# Substitutions in a minibinder against a ChrR cupin-like protein

The target was a bacterial ChrR cupin-like domain-containing protein.

Target sequence: MTKPHKEFISLDMNEGWASPPGYPSSIQQKILASDIDEERKTGSRTRLLRFDPGAFTTAPFVHDHWEEVYLVSGDLTVGNDENGNGGEAFGAPTYACRPPAVYHGPFKSNEGCVLYEIHYYEDSVSKP

Starting binder sequence: QLNNAKGKISDEQAEEMMRFAVKILEKKGVKEEDFQLYKELWKKYKDKKSISEIFELAYEELMARLAAQ

The predicted pose of the binder on its target:
């Protein structure tokens, strides 16, 4: 199972953005390549995640896949409270690698940011 | 403050998060009794480390235990 082949393509940064489920409209994703199947727990997803200036989330996240994150531009604060206050701030470039079942966030960006993210499941010998 | 959010996560909320984490990891061979490791780490570190750091420690320990079997 593989993603489609894409050979050095220009990205239209004005199109293809939508908020993931549970995210405010101020935080949007642009999926670059995906063959992820969350029901079967297979595949992977590569996306950009964009925070508008001042955007924040209020609760930690957890998921059942691996996640690697690279802060391409801007700033990201981790560990803010439900009002967007506090936490530890990072500037680009910054990297994170998260196994399944590890809670993370919440997140805030003061000036806005773009994250490059890879989500993936480990292969299984017994998969159908 | 070293924990997530301005207000600390309650022990009851943390237990709910721990049970969900154990459920996610069942496919890897983690069992319900491994919930006790999360409780021990939470008790030890809830005032010293963020929730992310605590769950990372638990994950690393569980993977090490599974690899040793």
């Amino acid at each position: 199972m593989t993603k489609p082949h894409k050979e050095f393509i220009s990205l239209d940064m004005n199109e293809g953005w939508a908020s993931p489920p549970g995210y405010p409209s101020s935080i949007q994703q642009k999926i670059l390549a995906s063959d992820i199947d969350e029901e079967r727990k297979t595949g992977s997803r590569t996306r950009l995640l964009r925070f508008d200036p001042g955007a924040f989330t209020t609760a930690p996240f957890v998921h059942d896949h691996w996640e690697e994150v690279y802060l391409v531009s801007g700033d990201l604060t981790v560990g803010n409270d439900e009002n967007g206050n506090g936490g530890e701030a990072f500037g680009a470039p910054t990297y994170a690698c998260r196994p399944p079942a590890v809670y993370h966030g919440p997140f805030k960006s003061n000036e806005g940011c773009v994250l490059y993210e890879i989500h993936y499941y480990e292969d299984s010998v017994s998969k159908p | 403050q070293l924990n997530n959010a301005k207000g600390k996560i309650s022990d009851e909320q943390a237990e709910e998060m721990m049970r969900f984490a154990v459920k996610i990891l069942e496919k890897k061979g983690v069992k319900e009794e491994d919930f006790q490791l999360y409780k021990e780490l939470w008790k030890k570190y809830k005032d010293k480390k963020s929730i992310s750091e605590i769950f990372e420690l638990a994950y690393e320990e569980l993977m090490a235990r599974l690899a040793a079997q």

All structures and outcomes described here were computed from models of the binding interface, not measured.

Trial 1. Phe55Tyr added a hydroxyl to a ring in the binder's third helix that lay against target Val102 and Tyr103. Predicted binding was far weaker than for the starting design, which remained the baseline. The variant had no reliable bound position; perhaps the site could not accommodate a polar group at the ring's tip.

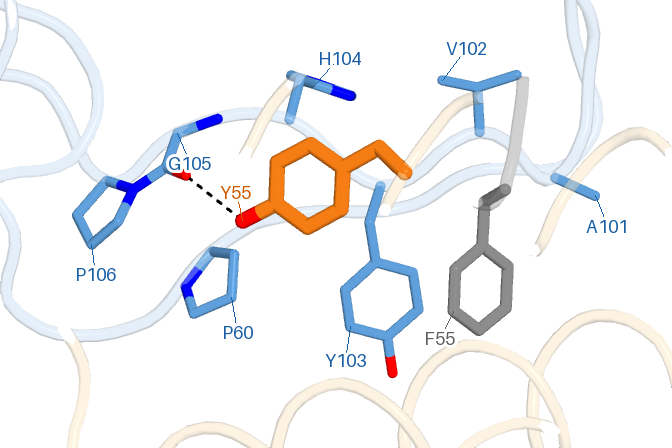
Phe55Tyr near target Val102 and Tyr103, with the old side chain gray, the new one orange and target residues blue. The close-ups each come from a single predicted structure, whose polar contacts are dashed; some don't hold up in repeat predictions, and the text doesn't count them.

Trial 2. Asn4Gln lengthened a loop residue that grazed target Pro60, Gly79 and Gly105, while Leu25Phe enlarged a first-helix residue resting on target Ala101. The pair was expected to hurt and was dropped. The model could not place this binder with confidence. The rigid ring may have fitted poorly, but neither substitution was tested alone.

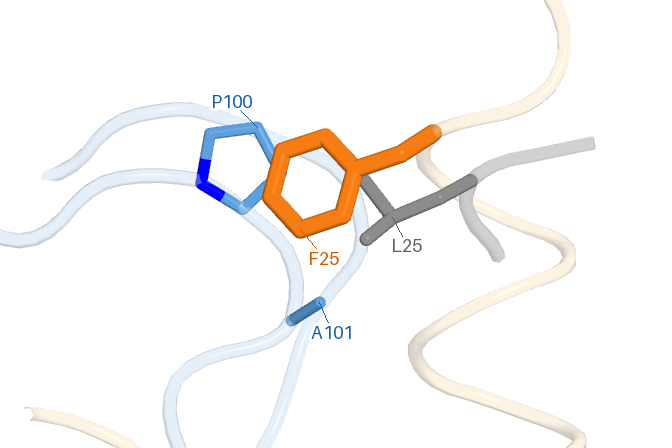
Leu25Phe beside target Pro100 and Ala101.

Trial 3. Ala21Glu put an acid in the first helix, where alanine had just reached target Ala101. By the model, the variant was much less likely to bind than the baseline. No dependable complex emerged. A lightly touching alanine can still occupy a tight space, and glutamate was probably too large or too costly to bury.

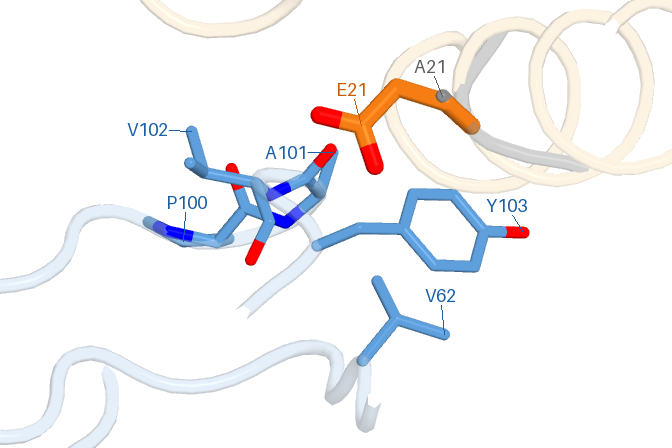
Ala21Glu overlaid on the earlier pose, near target Val62, Ala101 and Tyr103.

Trial 4. Met17Val and Leu25Met both altered the first helix. Binder Met17 had lain against target Tyr103, with a backbone hydrogen bond between them, and binder Leu25 had touched target Ala101. The result was far inferior by the score, and its placement was uncertain. Valine's shorter reach and lower helix preference may have mattered, although the two effects could not be separated.

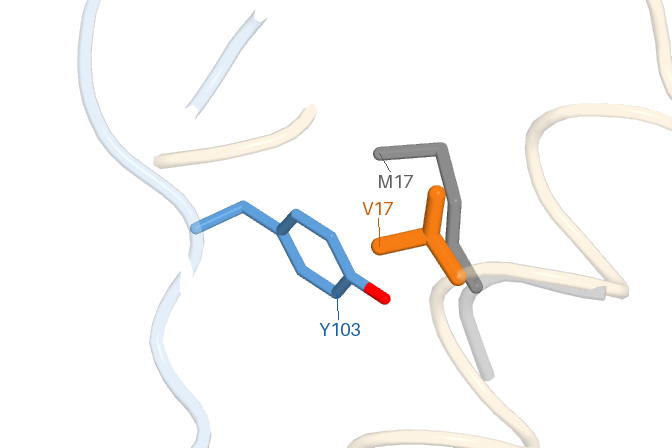
Met17Val overlaid on the earlier pose, beside target Tyr103.

Trial 5. Ile24His replaced a first-helix side chain nestled against target Asp64 and Ala101. Predicted binding fell far below the baseline's, with no trustworthy arrangement to inspect. A flat, polar ring was plausibly a poor replacement for branched hydrocarbon here.

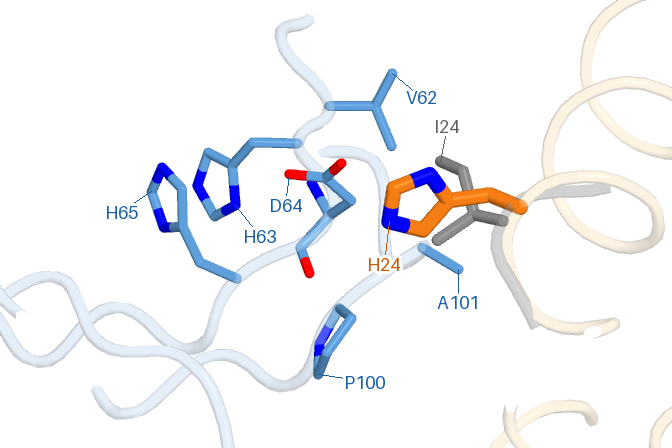
Ile24His overlaid on the earlier pose, near target Val62, Asp64 and Ala101.

Trial 6. Asn4Tyr was paired with Leu25Ile, changing the loop residue that skimmed target Pro60, Gly79 and Gly105 and the helix residue that met target Ala101. The model rated this design less likely to bind and left its position unresolved. Isoleucine branches closer to the backbone than leucine and may have fitted less well, but the tyrosine could equally have been responsible.

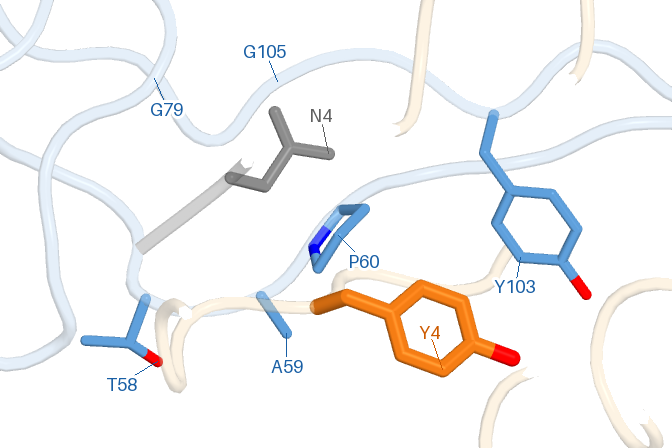
Asn4Tyr overlaid on the earlier pose, near target Pro60, Gly79 and Gly105.

Trial 7. Phe55Ile exchanged the ring lying on target Val102 and Tyr103 for a smaller aliphatic group. It was inferior by the score, so the starting design was still the baseline. No convincing complex was predicted, which suggested that hydrophobicity alone was not enough at this position.

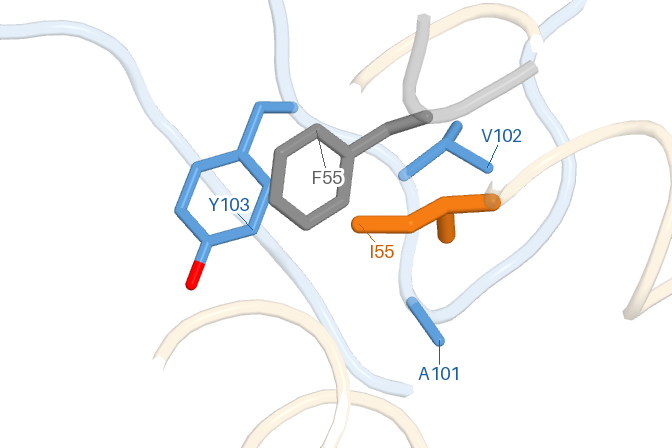
Phe55Ile beside target Ala101, Val102 and Tyr103.

Trial 8. Lys27Arg kept the positive charge on a first-helix residue that only brushed target Lys41. Predicted binding was stronger, and the variant became the baseline. The arginine now rested against target Lys41. Since both are positive, the gain probably came from arginine's longer reach and broad, flat end, not from attraction between their charges.

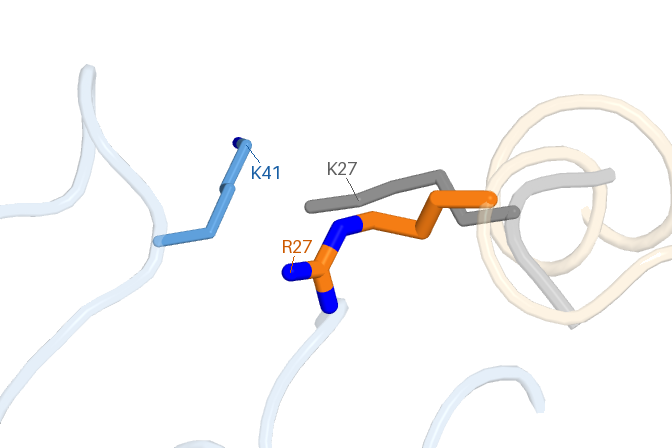
Lys27Arg beside target Lys41.

Trial 9. Met17Tyr introduced a ring where methionine had contacted target Tyr103. The substitution was expected to hurt and was not kept. Tyrosine preserved that packing and the backbone hydrogen bond, and also reached target Pro60. Elsewhere, binder Ile51 met target Tyr103 and binder Tyr59 met target Trp66. These added contacts did not explain the loss.

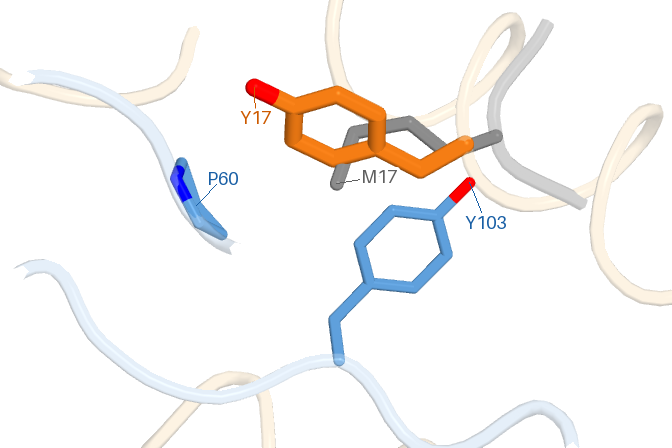
Met17Tyr beside target Pro60 and Tyr103.

Trial 10. Tyr59Phe removed the hydroxyl from a third-helix ring set against target Pro99, Pro100 and Val102. This made binding much less likely, by the model, and the binder could not be placed reliably. The hydroxyl may have suited the polar surroundings, although no hydrogen bond from it had been identified.

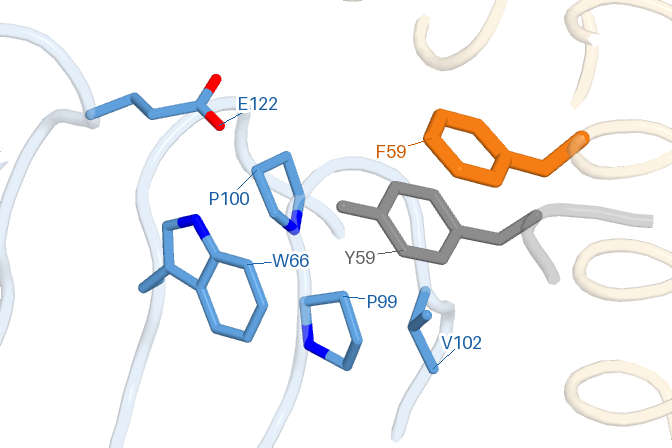
Tyr59Phe near target Trp66, Pro99, Pro100 and Val102.

Trial 11. Arg27Met put an uncharged chain in place of the arginine lying along target Lys41. By the score, it was greatly inferior to the baseline. With no credible complex to examine, the tentative reading was that a flexible nonpolar chain could not replace arginine's polar end.

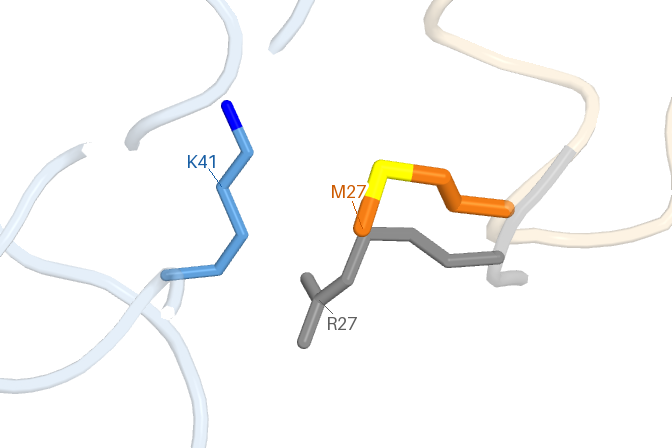
Arg27Met beside target Lys41.

Trial 12. Ser52Leu replaced a third-helix serine that hydrogen-bonded to the backbone of target Tyr103. Much weaker binding was predicted, without a well-defined pose. Leucine's side chain cannot form that bond, and its bulk may also have held the helix away from the target.

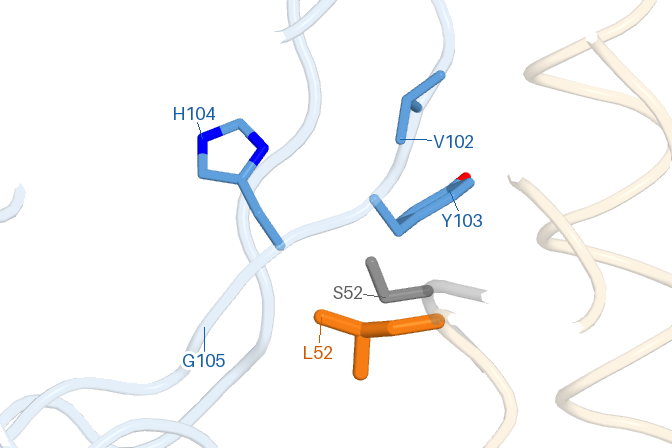
Ser52Leu near target Val102, Tyr103, His104 and Gly105.

Trial 13. Leu2Ala trimmed a residue in the binder's opening loop that had leaned on target Pro60. The variant was less likely to bind, by the model, and was set aside. Alanine only grazed target Ala59, so the loss of hydrophobic contact with the proline was the likely cost.

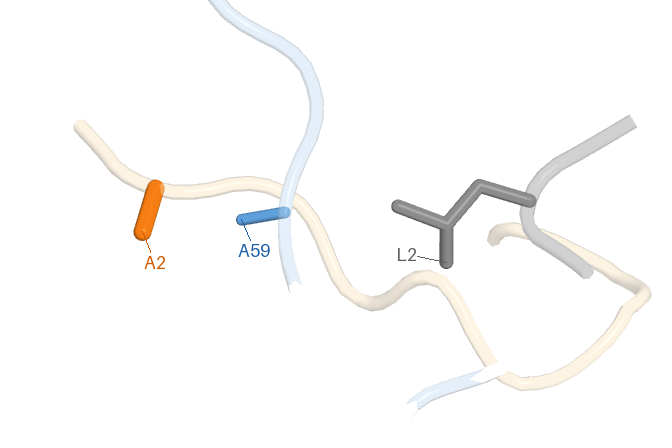
Leu2Ala beside target Ala59, with the old binder overlaid on the new pose.

Trial 14. Lys28Tyr and Phe55Ser changed a first-helix lysine salt-bridged to target Glu122 and the ring covering target Val102 and Tyr103. Predicted binding was essentially unchanged, and the baseline stayed. Binder Tyr28 traded the salt bridge for contact with target Pro100. Binder Ser55 still touched target Val102 and Tyr103 and hydrogen-bonded to the target backbone at Ala101 and Tyr103. Binder Ser52 also gained packing against target Tyr103 and a hydrogen bond to the backbone of target Gly105. Together, these interactions may have offset the losses.

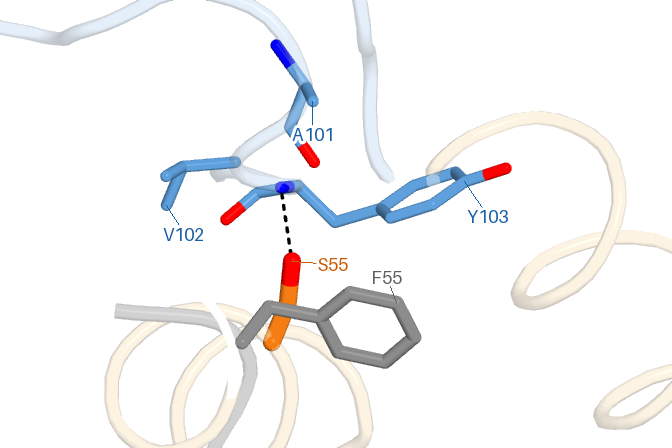
Phe55Ser beside target Ala101, Val102 and Tyr103.

Trial 15. Phe55Ile again removed the ring from target Val102 and Tyr103, this time in the baseline carrying Arg27. It was expected to hurt severely, and again no reliable pose resulted. Isoleucine offers neither phenylalanine's flat face nor serine's small hydrogen-bonding group, which may explain its poor fit.

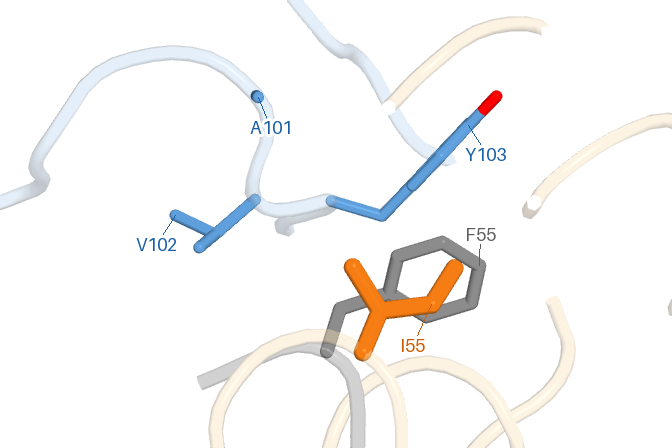
Phe55Ile near target Ala101, Val102 and Tyr103.

Trial 16. Phe20Lys put a flexible, charged chain in the first helix, where a ring had contacted target Val62. The design was superior by the score and became the baseline. Lysine maintained the contact, presumably through its hydrocarbon stem. Its charged tip may have suited a partly exposed site, but the contacts alone did not account for the gain.

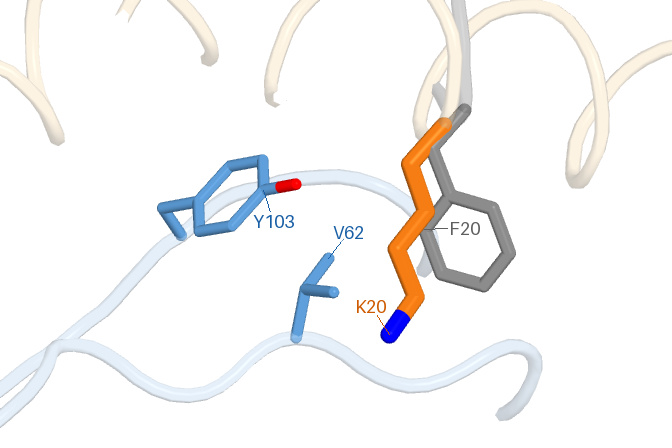
Phe20Lys near target Val62 and Tyr103.

Trial 17. Gln1Asn shortened the binder's first residue, which had no persistent target contact, and Glu56Ile replaced a third-helix acid that skimmed target Val102. The model judged the variant more likely to bind, and both substitutions entered the baseline. Binder Asn1 still had no steady partner, whereas Ile56 settled against target Pro99 and Val102. Covering that nonpolar patch was a plausible reason, although neither change was isolated.

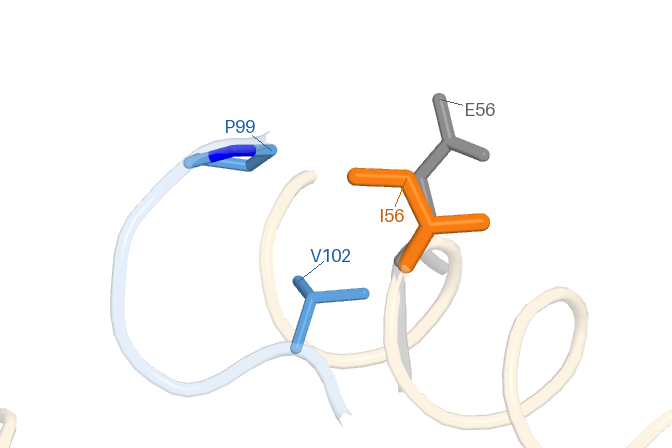
Glu56Ile beside target Pro99 and Val102.

Trial 18. Lys8Thr changed a loop residue hydrogen-bonded to the backbone of target Gly79, and Ala21Lys enlarged the alanine lightly touching target Ala101. Predicted binding weakened sharply, and the pair was discarded. The bound arrangement was uncertain. Crowding at binder position 21 would agree with the Ala21Glu result, but losing the loop's hydrogen bond could also have contributed.

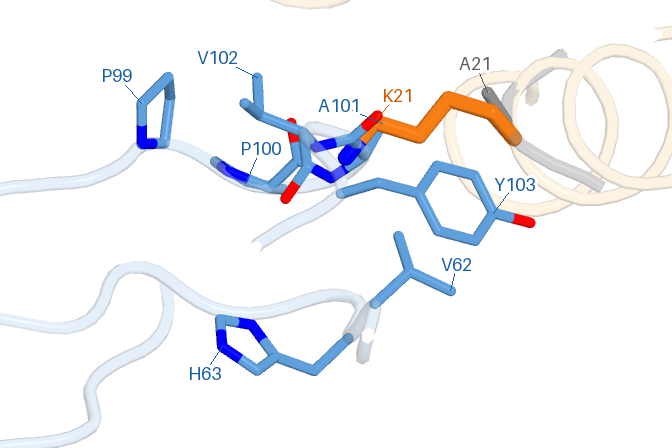
Ala21Lys overlaid on the earlier pose, near target Val62, Ala101 and Tyr103.

Trial 19. Arg27Gln and Tyr59Phe altered the arginine against target Lys41 and the tyrosine against target Pro99, Pro100 and Val102. The combination was inferior by the score, leaving the baseline in place. Both new residues retained those partners, so the contacts offered no clear explanation. The lost charge or hydroxyl may have mattered, as trials 10 and 11 had suggested.

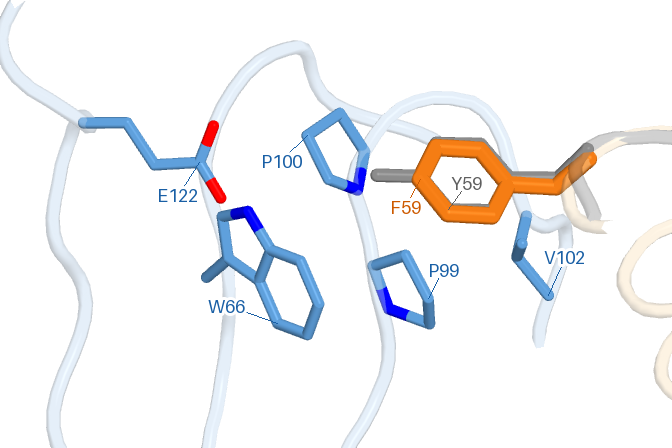
Tyr59Phe near target Pro99, Pro100, Val102 and Glu122.

The best design overall came from trial 17 and carried Gln1Asn, Phe20Lys, Lys27Arg and Glu56Ile. Its predicted binding was far stronger than the starting design's, and its interface was modelled with confidence.

Final binder sequence: NLNNAKGKISDEQAEEMMRKAVKILERKGVKEEDFQLYKELWKKYKDKKSISEIFILAYEELMARLAAQ

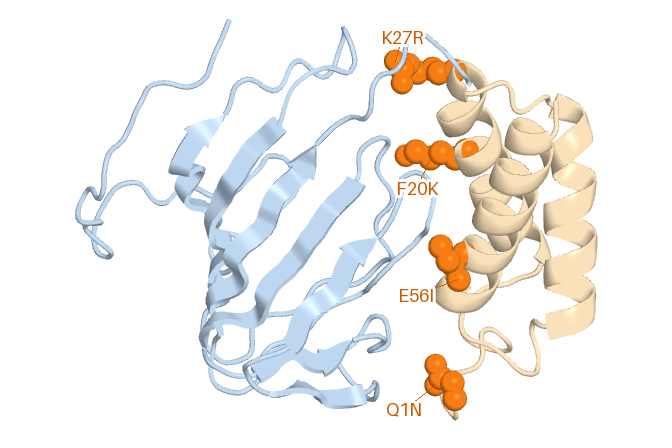
The whole final complex, with the target pale blue, the binder pale orange and side chains that differ from the start as orange spheres.

The predictions favored a binder that covered the target loop from Pro99 to Tyr103 with closely fitting, largely nonpolar side chains. Binder Met17, Ile24 and Leu25 did this from the first helix, and Phe55, Ile56 and Tyr59 from the third. Serine was tolerated at position 55 alongside Lys28Tyr, apparently by bonding to the target backbone. Around this core, the models favored long, basic binder residues: Lys20 against target Val62, Arg27 against target Lys41, Lys28 paired with target Glu122, and Lys8 bonded to the backbone of target Gly79.

The predictions also favored keeping binder Ala21 small, Ser52 small and polar, and Leu2 large enough to reach target Pro60. They argued against tyrosine at binder position 17, histidine at 24, methionine at 27, tyrosine or isoleucine at 55, and removal of the hydroxyl from Tyr59.